Researcher: The target is a nuclease from Alphaproteobacteria, possibly a single domain of it: MIPLLLLASVVAPGTTFTCTPVAVWDGDGPIWCAEGPRIRLEGIAAREMDETCRPGHPCPRASGRAARDHLVALLGGARGTLRTGHIVVRGSPLTCVSNGSAKGDRTGALCRSQQVGDLSCAMVRDGYALAWARYGGNRLCRSARTSSNRR

The starting design is a 94-residue minibinder: QKIVDYEEWLKKLTKEEQEAIEYLRKKLAEQHGEKAAEGFMAFLEGMTENGAEMFLELLKAYIAGNLSEEDMIQYILRYIAAHAMQQYLKKLAQ

Here is the predicted structure of the unmutated complex.
Amino acid sequence: MIPLLLLASVVAPGTTFTCTPVAVWDGDGPIWCAEGPRIRLEGIAAREMDETCRPGHPCPRASGRAARDHLVALLGGARGTLRTGHIVVRGSPLTCVSNGSAKGDRTGALCRSQQVGDLSCAMVRDGYALAWARYGGNRLCRSARTSSNRR
Amino acid sequence: QKIVDYEEWLKKLTKEEQEAIEYLRKKLAEQHGEKAAEGFMAFLEGMTENGAEMFLELLKAYIAGNLSEEDMIQYILRYIAAHAMQQYLKKLAQ
């Protein structure tokens, strides 16, 4: 039995799944997948779309709109805008691993594309989000070129 | 994840939205063959709640002129492919 409070489209933790991206809200998501899930990119924080930072949250210098536009570019570029404000994208399918619920009907996940590699890493590496150590951000970009955002 | 009752969902749409779906189905058949049109119907009849919301928002954007017909057709093709891949992956996981 699925618990009444569990949203139907959240992918169970540890599950690998495919996301064909259709729309993006901000620099850490949600990314709307054609398959149903709505992805919150794990391990990072982008500035809010109202350009604020919440107390205690990582607070990137990049604006929320700049971060959103960068994620949109990584996902194949903007194709339109929904009346909800989401930017429509037509990126290649992503391979994602769920870390479970990220609030509401969103799935926290690490997602990779062939062109970009891990999206969370790319957002941090490119300067549009900060790694969030509490949520595993200190393990992003595990290579010689990775990030100084361990905190 | 709950599958939307397609007939009930369709009845809640405006007449313009219903006509747009039929127009797009016909365009798919003309441009990409009857299998594509069949795949579109299979997708529509198998939508999750999130998928239905997402498709409707794309359809509204298309009707409003904020998404070109070419892009809308390409999104439908991606939905068809995504749906087919999900079904294939579910079978492999059984």

How does it sit on the target?

Modeller: The structures and binding outcomes here are all computed estimates, not measurements. The binder mainly uses helices 4 and 5. Its Met54, Leu58 and Tyr75 cover a hydrophobic patch that includes target Val22, Trp32, Leu82 and Val88. Around this, acidic binder residues form salt bridges with target arginines: Glu53 with Arg38, Glu57 with Arg83, and Asp71 with Arg79 and Arg90. Each step is compared with its parent, the best design so far.

Researcher: What is the expected outcome of Glu57Arg in the binder?

Modeller: Binding is likely to be greatly impaired. Glu57, on helix 4, pairs with target Arg83 and lies against target Leu82 and Thr84. With arginine, the binder cannot be placed reliably, plausibly because attraction becomes repulsion. The starting design remains the parent.

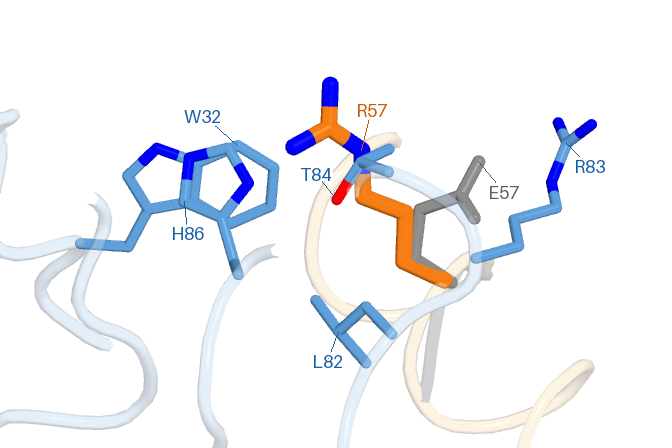
Glu57Arg laid onto the parent's pose, with the old side chain gray, the new one orange, and target residues including Leu82, Arg83 and Thr84 blue. These views use one predicted model apiece and draw its polar contacts as dashes; the text goes by what most predictions agree on, which may be fewer bonds.

Researcher: How do Met54Asp, Glu57Asp and Leu67Ala together alter the interaction?

Modeller: The predicted interaction is sharply diminished, with no dependable pose. Binder Met54 rests on target Val22, Trp32, Cys33 and Ala34, where burying a charge could be costly. Asp57 shortens the reach toward target Arg83, while the binder's loop residue Leu67 only grazes the target in the parent. This step cannot divide the blame.

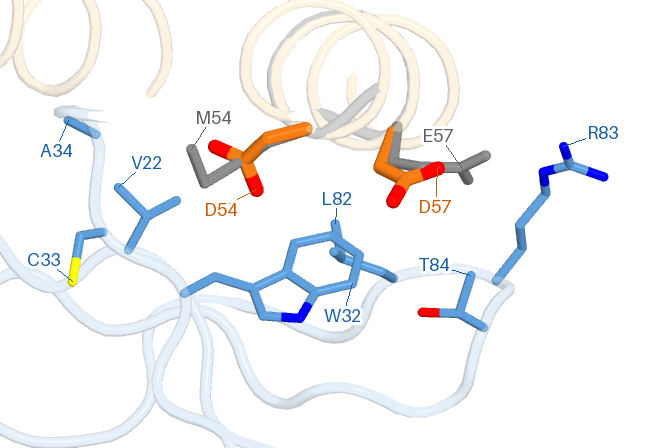
Met54Asp and Glu57Asp laid onto the parent's pose, with target Val22, Trp32, Leu82 and Arg83.

Researcher: Is His32Tyr an upgrade?

Modeller: No, more of a predicted sidegrade. Position 32 is on binder helix 2, and neither ring makes lasting contact with the target, which probably explains the indifference. The parent keeps histidine.

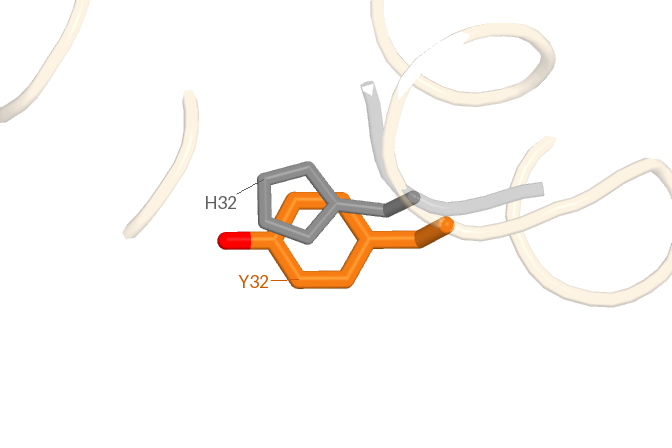
His32Tyr, with no target residue near enough to be drawn.

Researcher: Does combining Glu57Asp, Lys60Arg and Arg78His enhance affinity?

Modeller: No, expected affinity is much diminished, and the binder's placement becomes uncertain. In the parent, Arg78 on helix 5 lies along target Thr20 and Arg90 and hydrogen-bonds to the backbone of target Gly91. Histidine may not span that distance. Arg60 retains a positive charge at a position near target Arg83, while the acid at 57 is shortened. Any of these could contribute.

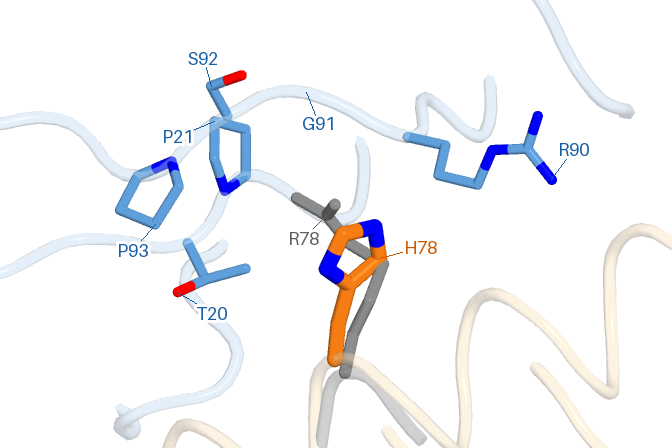
Arg78His, with target Thr20, Pro21, Arg90 and Gly91.

Researcher: Does Glu57Ile weaken or strengthen the association?

Modeller: It weakens the modelled association greatly, leaving no trustworthy pose. Isoleucine might seem a suitable neighbour for target Leu82, but it cannot form a salt bridge with target Arg83. Nonpolar contact alone appears insufficient here.

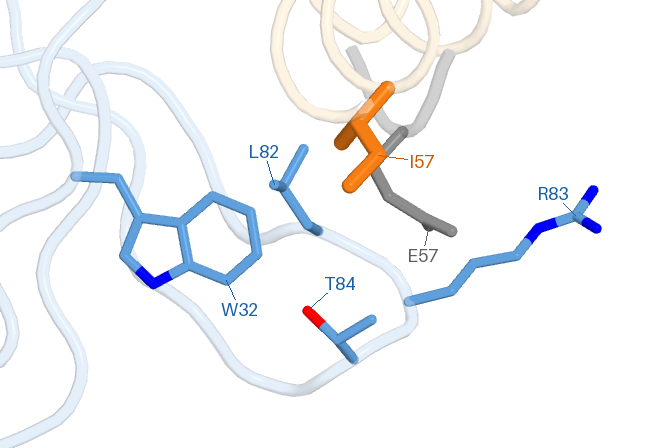
Glu57Ile, with target Trp32, Leu82, Arg83 and Thr84.

Researcher: Is Met54Gln expected to keep, gain or lose binding?

Modeller: It is likely to keep it. Glutamine stays against target Trp32, gives up methionine's packing with target Val22 and Ala34, and hydrogen-bonds to the backbone of target Cys33. Elsewhere, binder Arg78 gains a bond to the backbone of target Arg90, and binder Ala82 meets target Ala34. Gains and losses seem to cancel, and Met54 stays.

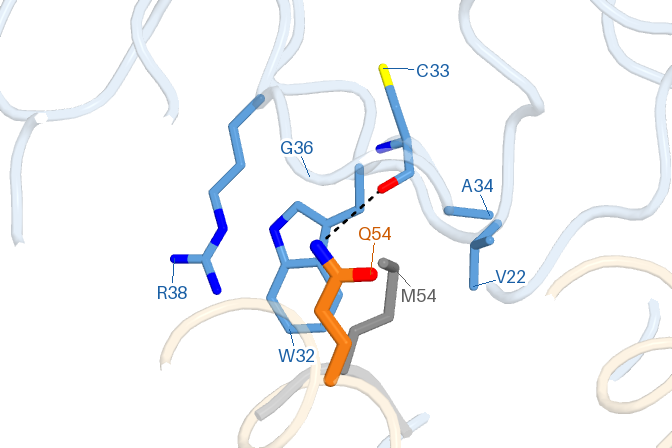
Met54Gln, with target Val22, Trp32, Cys33 and Ala34.

Researcher: What is the outlook for Glu57Asp alone?

Modeller: Binding is likely to be severely impaired, and no reliable complex emerges. Aspartate keeps the charge but is one methylene shorter. That suggests length matters too, for reaching target Arg83 while lying against target Leu82 and Thr84. This substitution could by itself account for the losses in both earlier combinations.

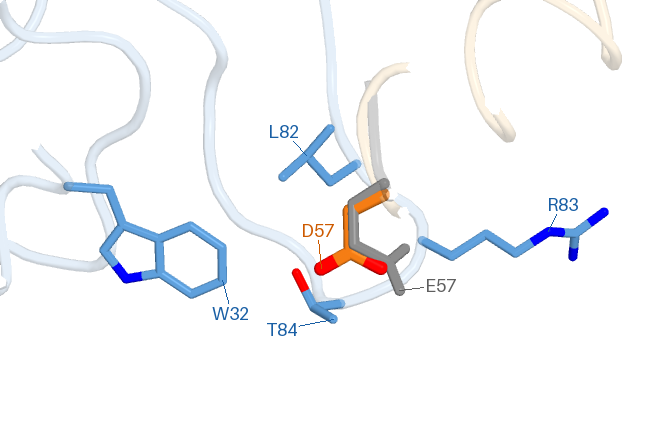
Glu57Asp, with target Trp32, Leu82, Arg83 and Thr84.

Researcher: How does Glu57Tyr alter the interaction?

Modeller: The computed interaction is diminished, though less drastically than with the other replacements here. Tyrosine is long but lacks the charge to pair with target Arg83. The pose is too uncertain for contacts to explain the smaller loss.

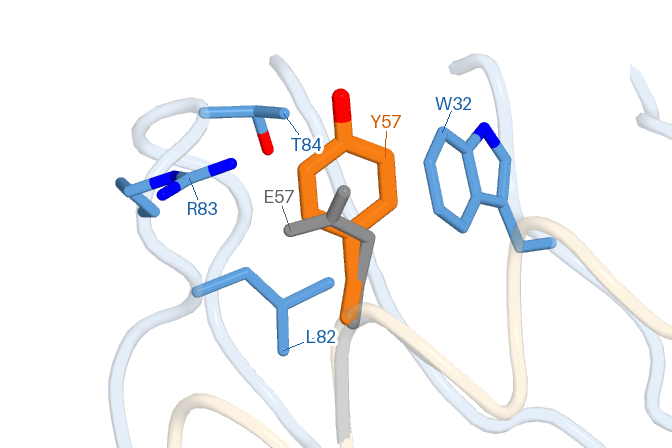
Glu57Tyr, with target Trp32, Leu82, Arg83 and Thr84.

Researcher: Is Glu57Asp with Tyr75Ile and Ala82Arg an upgrade?

Modeller: No, a large predicted downgrade, without a settled pose. Isoleucine removes the binder's Tyr75 ring, which touches target Val22, Val88 and Val89, along with its hydrogen bond to the Val89 backbone. Arg82 could in principle pair with target Glu35. Since Glu57Asp is so damaging alone, this shows only that the other two do not rescue it.

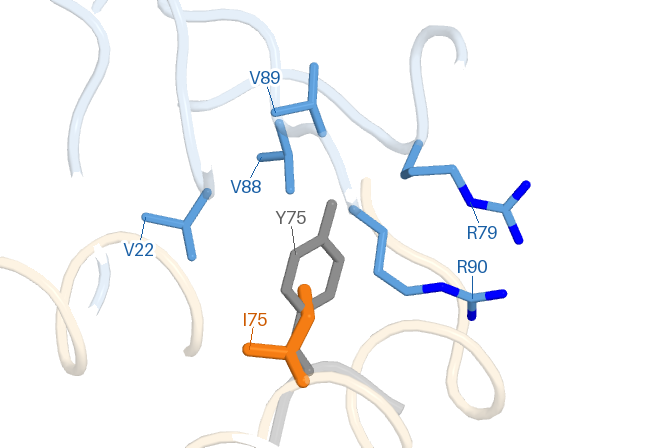
Tyr75Ile, with target Val22, Val88, Val89 and Arg90.

Researcher: Does Gly51Gln show enhanced affinity over the parent?

Modeller: Yes, predicted affinity is greatly enhanced. Gly51, on binder helix 4, has no stable contact, whereas glutamine hydrogen-bonds to the backbone of target Ala34 and rests against target Glu35. Binder Arg78 also gains a bond to the backbone of target Arg90, although their like charges draw close. The new reach from position 51 probably drives the gain, and replacing glycine may also steady the helix. This variant becomes the parent.

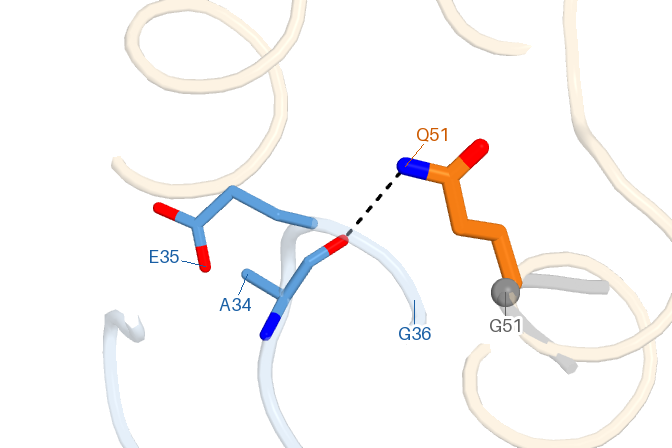
Gly51Gln, with target Ala34, Glu35 and Gly36.

Researcher: Does Glu57Lys weaken or strengthen this parent's association?

Modeller: It is predicted to weaken it severely, with no credible placement. Like arginine, lysine puts a positive charge where target Arg83 had an acidic partner. Having Gln51 evidently does not compensate.

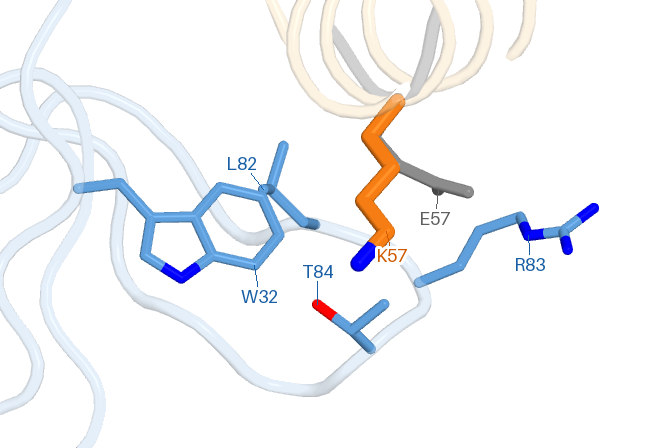
Glu57Lys laid onto the parent's pose, with target Leu82, Arg83 and Thr84.

Researcher: Should Leu58Val keep, gain or lose binding?

Modeller: It is likely to keep it. Leu58, on helix 4, sits against target Val22 and Val88, while the smaller valine only brushes target Leu82. Binder Glu57 loses its own contact with Leu82. Meanwhile, binder Arg78 shifts a backbone hydrogen bond from target Arg90 to Pro21 and escapes the nearby like charge, perhaps offsetting the lost packing. Leu58 stays.

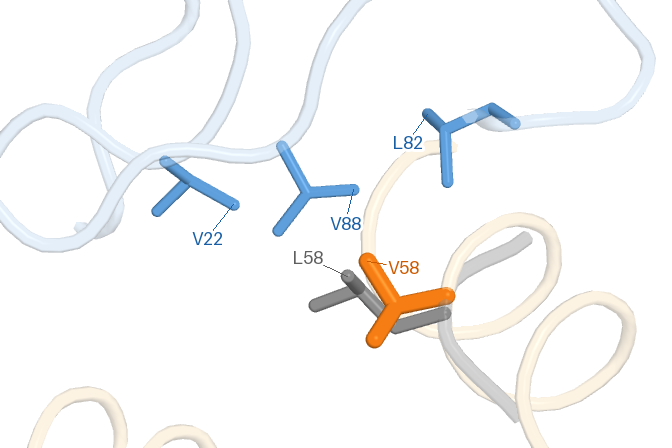
Leu58Val, with target Val22, Leu82 and Val88.

Researcher: What outcome is expected for Gln86Lys?

Modeller: Binding is likely comparable to the parent's. Gln86, on helix 5, touches target Glu35 and hydrogen-bonds to its backbone. Lysine makes no persistent contact despite its complementary charge, so this position appears to contribute little. The parent is unchanged.

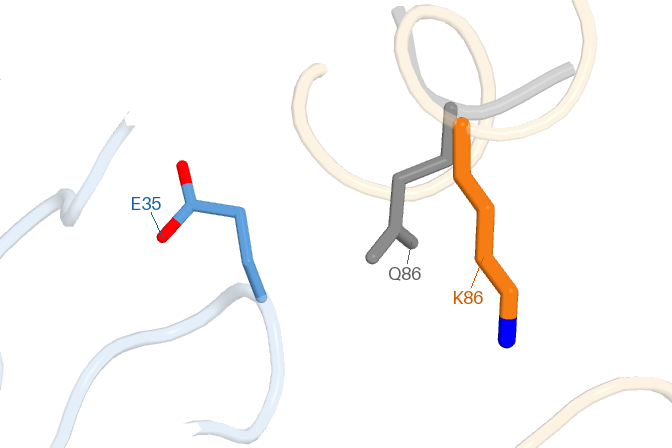
Gln86Lys, with target Glu35.

Researcher: What do Met54Glu, Lys60Thr and Tyr75Glu do to the interaction?

Modeller: The modelled interaction is greatly diminished, and the pose is unresolved. Binder Met54 and Tyr75 cover nonpolar target residues including Val22, Trp32 and Val88, so glutamates there may shed water without adequate compensation. Thr60 removes a like charge near target Arg83, but also the lysine that leans on it. The individual effects cannot be separated.

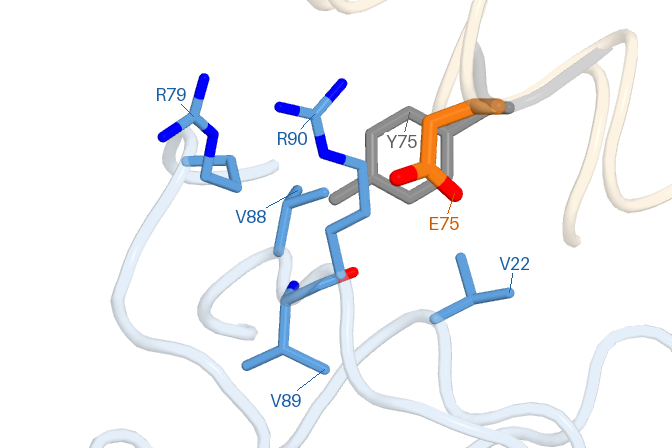
Tyr75Glu laid onto the parent's pose, with target Val22, Val88, Val89 and Arg90.

Researcher: Is Tyr75Thr an upgrade?

Modeller: Yes, a large predicted upgrade. Tyrosine contacts target Val22, Val88, Val89 and Arg90 and bonds to the Val89 backbone, while threonine merely skims Val22, so local contacts do not explain the gain. Elsewhere, binder Leu67 now settles against target Arg79 and Val88. Binder Arg78 trades its backbone bond with target Arg90 for one with Pro21, easing the charge crowding, and binder Met54 loses target Ala34. Removing the bulky ring may let the binder seat better overall. Thr75 is carried forward with Gln51.

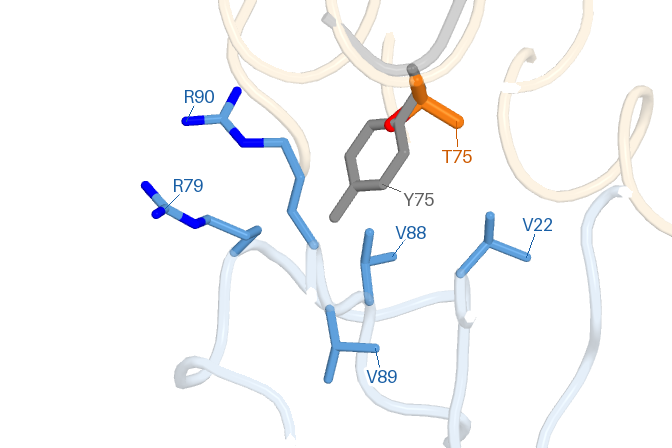
Tyr75Thr, with target Val22, Arg79, Val88, Val89 and Arg90.

Researcher: Do Met47Phe, Met54Leu and Ala82Val together enhance affinity?

Modeller: Yes, expected affinity is enhanced. In this parent, Met54 touches target Trp32 and Gly36, whereas leucine lies against target Val22 and Trp32, a good hydrophobic match. Val82 offers more nonpolar surface to the same partners as alanine, target Ala34 and Glu35. Binder loop position 47 has no sustained contact either way. No single substitution can take the credit, and all three pass into the new parent.

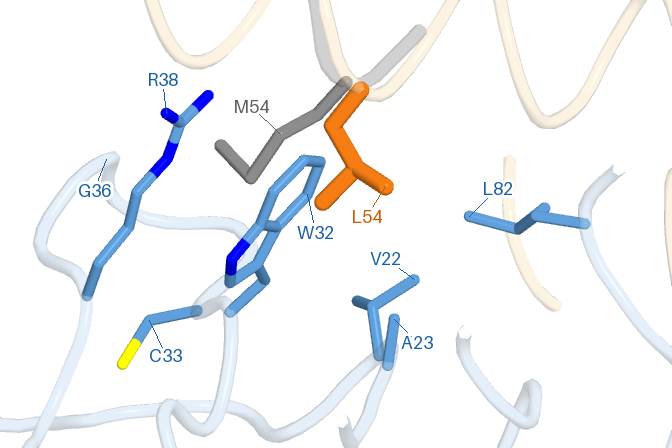
Met54Leu, with target Val22, Trp32, Cys33 and Gly36.

Researcher: Does Val82Asn weaken or strengthen the association?

Modeller: It weakens the predicted association. Asparagine, on helix 5, keeps contact with target Glu35 and adds a hydrogen bond to it, but gives up target Ala34. Binder Arg78 also loses its bond to the backbone of target Pro21. The new polar contact apparently does not repay these losses, so Val82 stays.

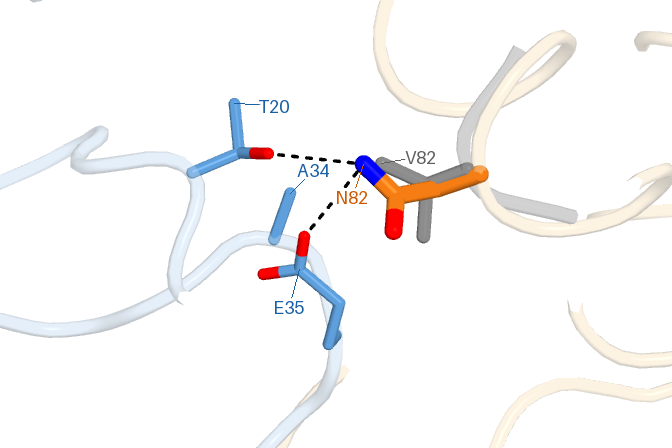
Val82Asn, with target Thr20, Ala34 and Glu35.

Researcher: Which design is best overall?

Modeller: The one carrying Met47Phe, Gly51Gln, Met54Leu, Tyr75Thr and Ala82Val. It is predicted to bind far better than the start, with a confidently modelled interface. Its sequence is: QKIVDYEEWLKKLTKEEQEAIEYLRKKLAEQHGEKAAEGFMAFLEGFTENQAELFLELLKAYIAGNLSEEDMIQTILRYIAVHAMQQYLKKLAQ

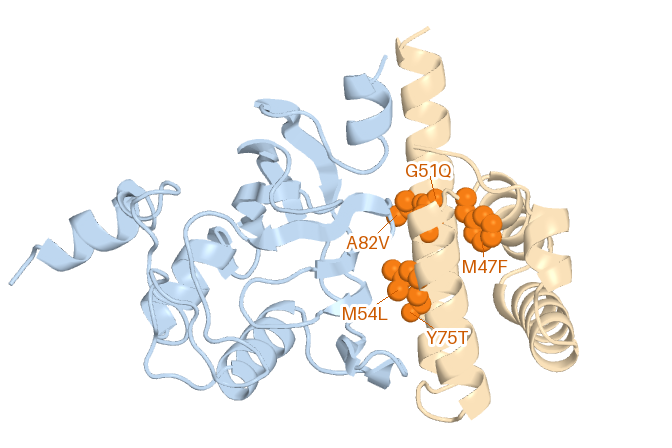
The whole final complex, with the target pale blue, the binder pale orange, and side chains that differ from the start as orange spheres.

Researcher: What does this target want from a binder?

Modeller: The predictions most clearly favor glutamate at binder position 57, apparently for both its charge and its reach toward target Arg83. They also favor glutamine over glycine at 51, reaching the backbone of target Ala34, and a small threonine over tyrosine at 75, with binder Leu67 resting on target Arg79 and Val88.

Over target Val22, Trp32 and Val88, they favor uncharged side chains. The best design has leucine at 54 and 58, though glutamine at 54 and valine at 58 are tolerated in earlier parents. At 82, valine against target Ala34 fares better than asparagine. Binder Glu53 and Asp71 retain their salt bridges to target arginines, and binder Arg78 bonds to the target backbone, but no step isolates their worth.

The predictions argue against shortening, neutralizing or reversing the charge of Glu57 and, less certainly, against acids at 54 or 75. Positions 32 and 86 appear less sensitive. An extra hydrogen bond or a larger side chain seems worthwhile only when the rest of the interface still fits.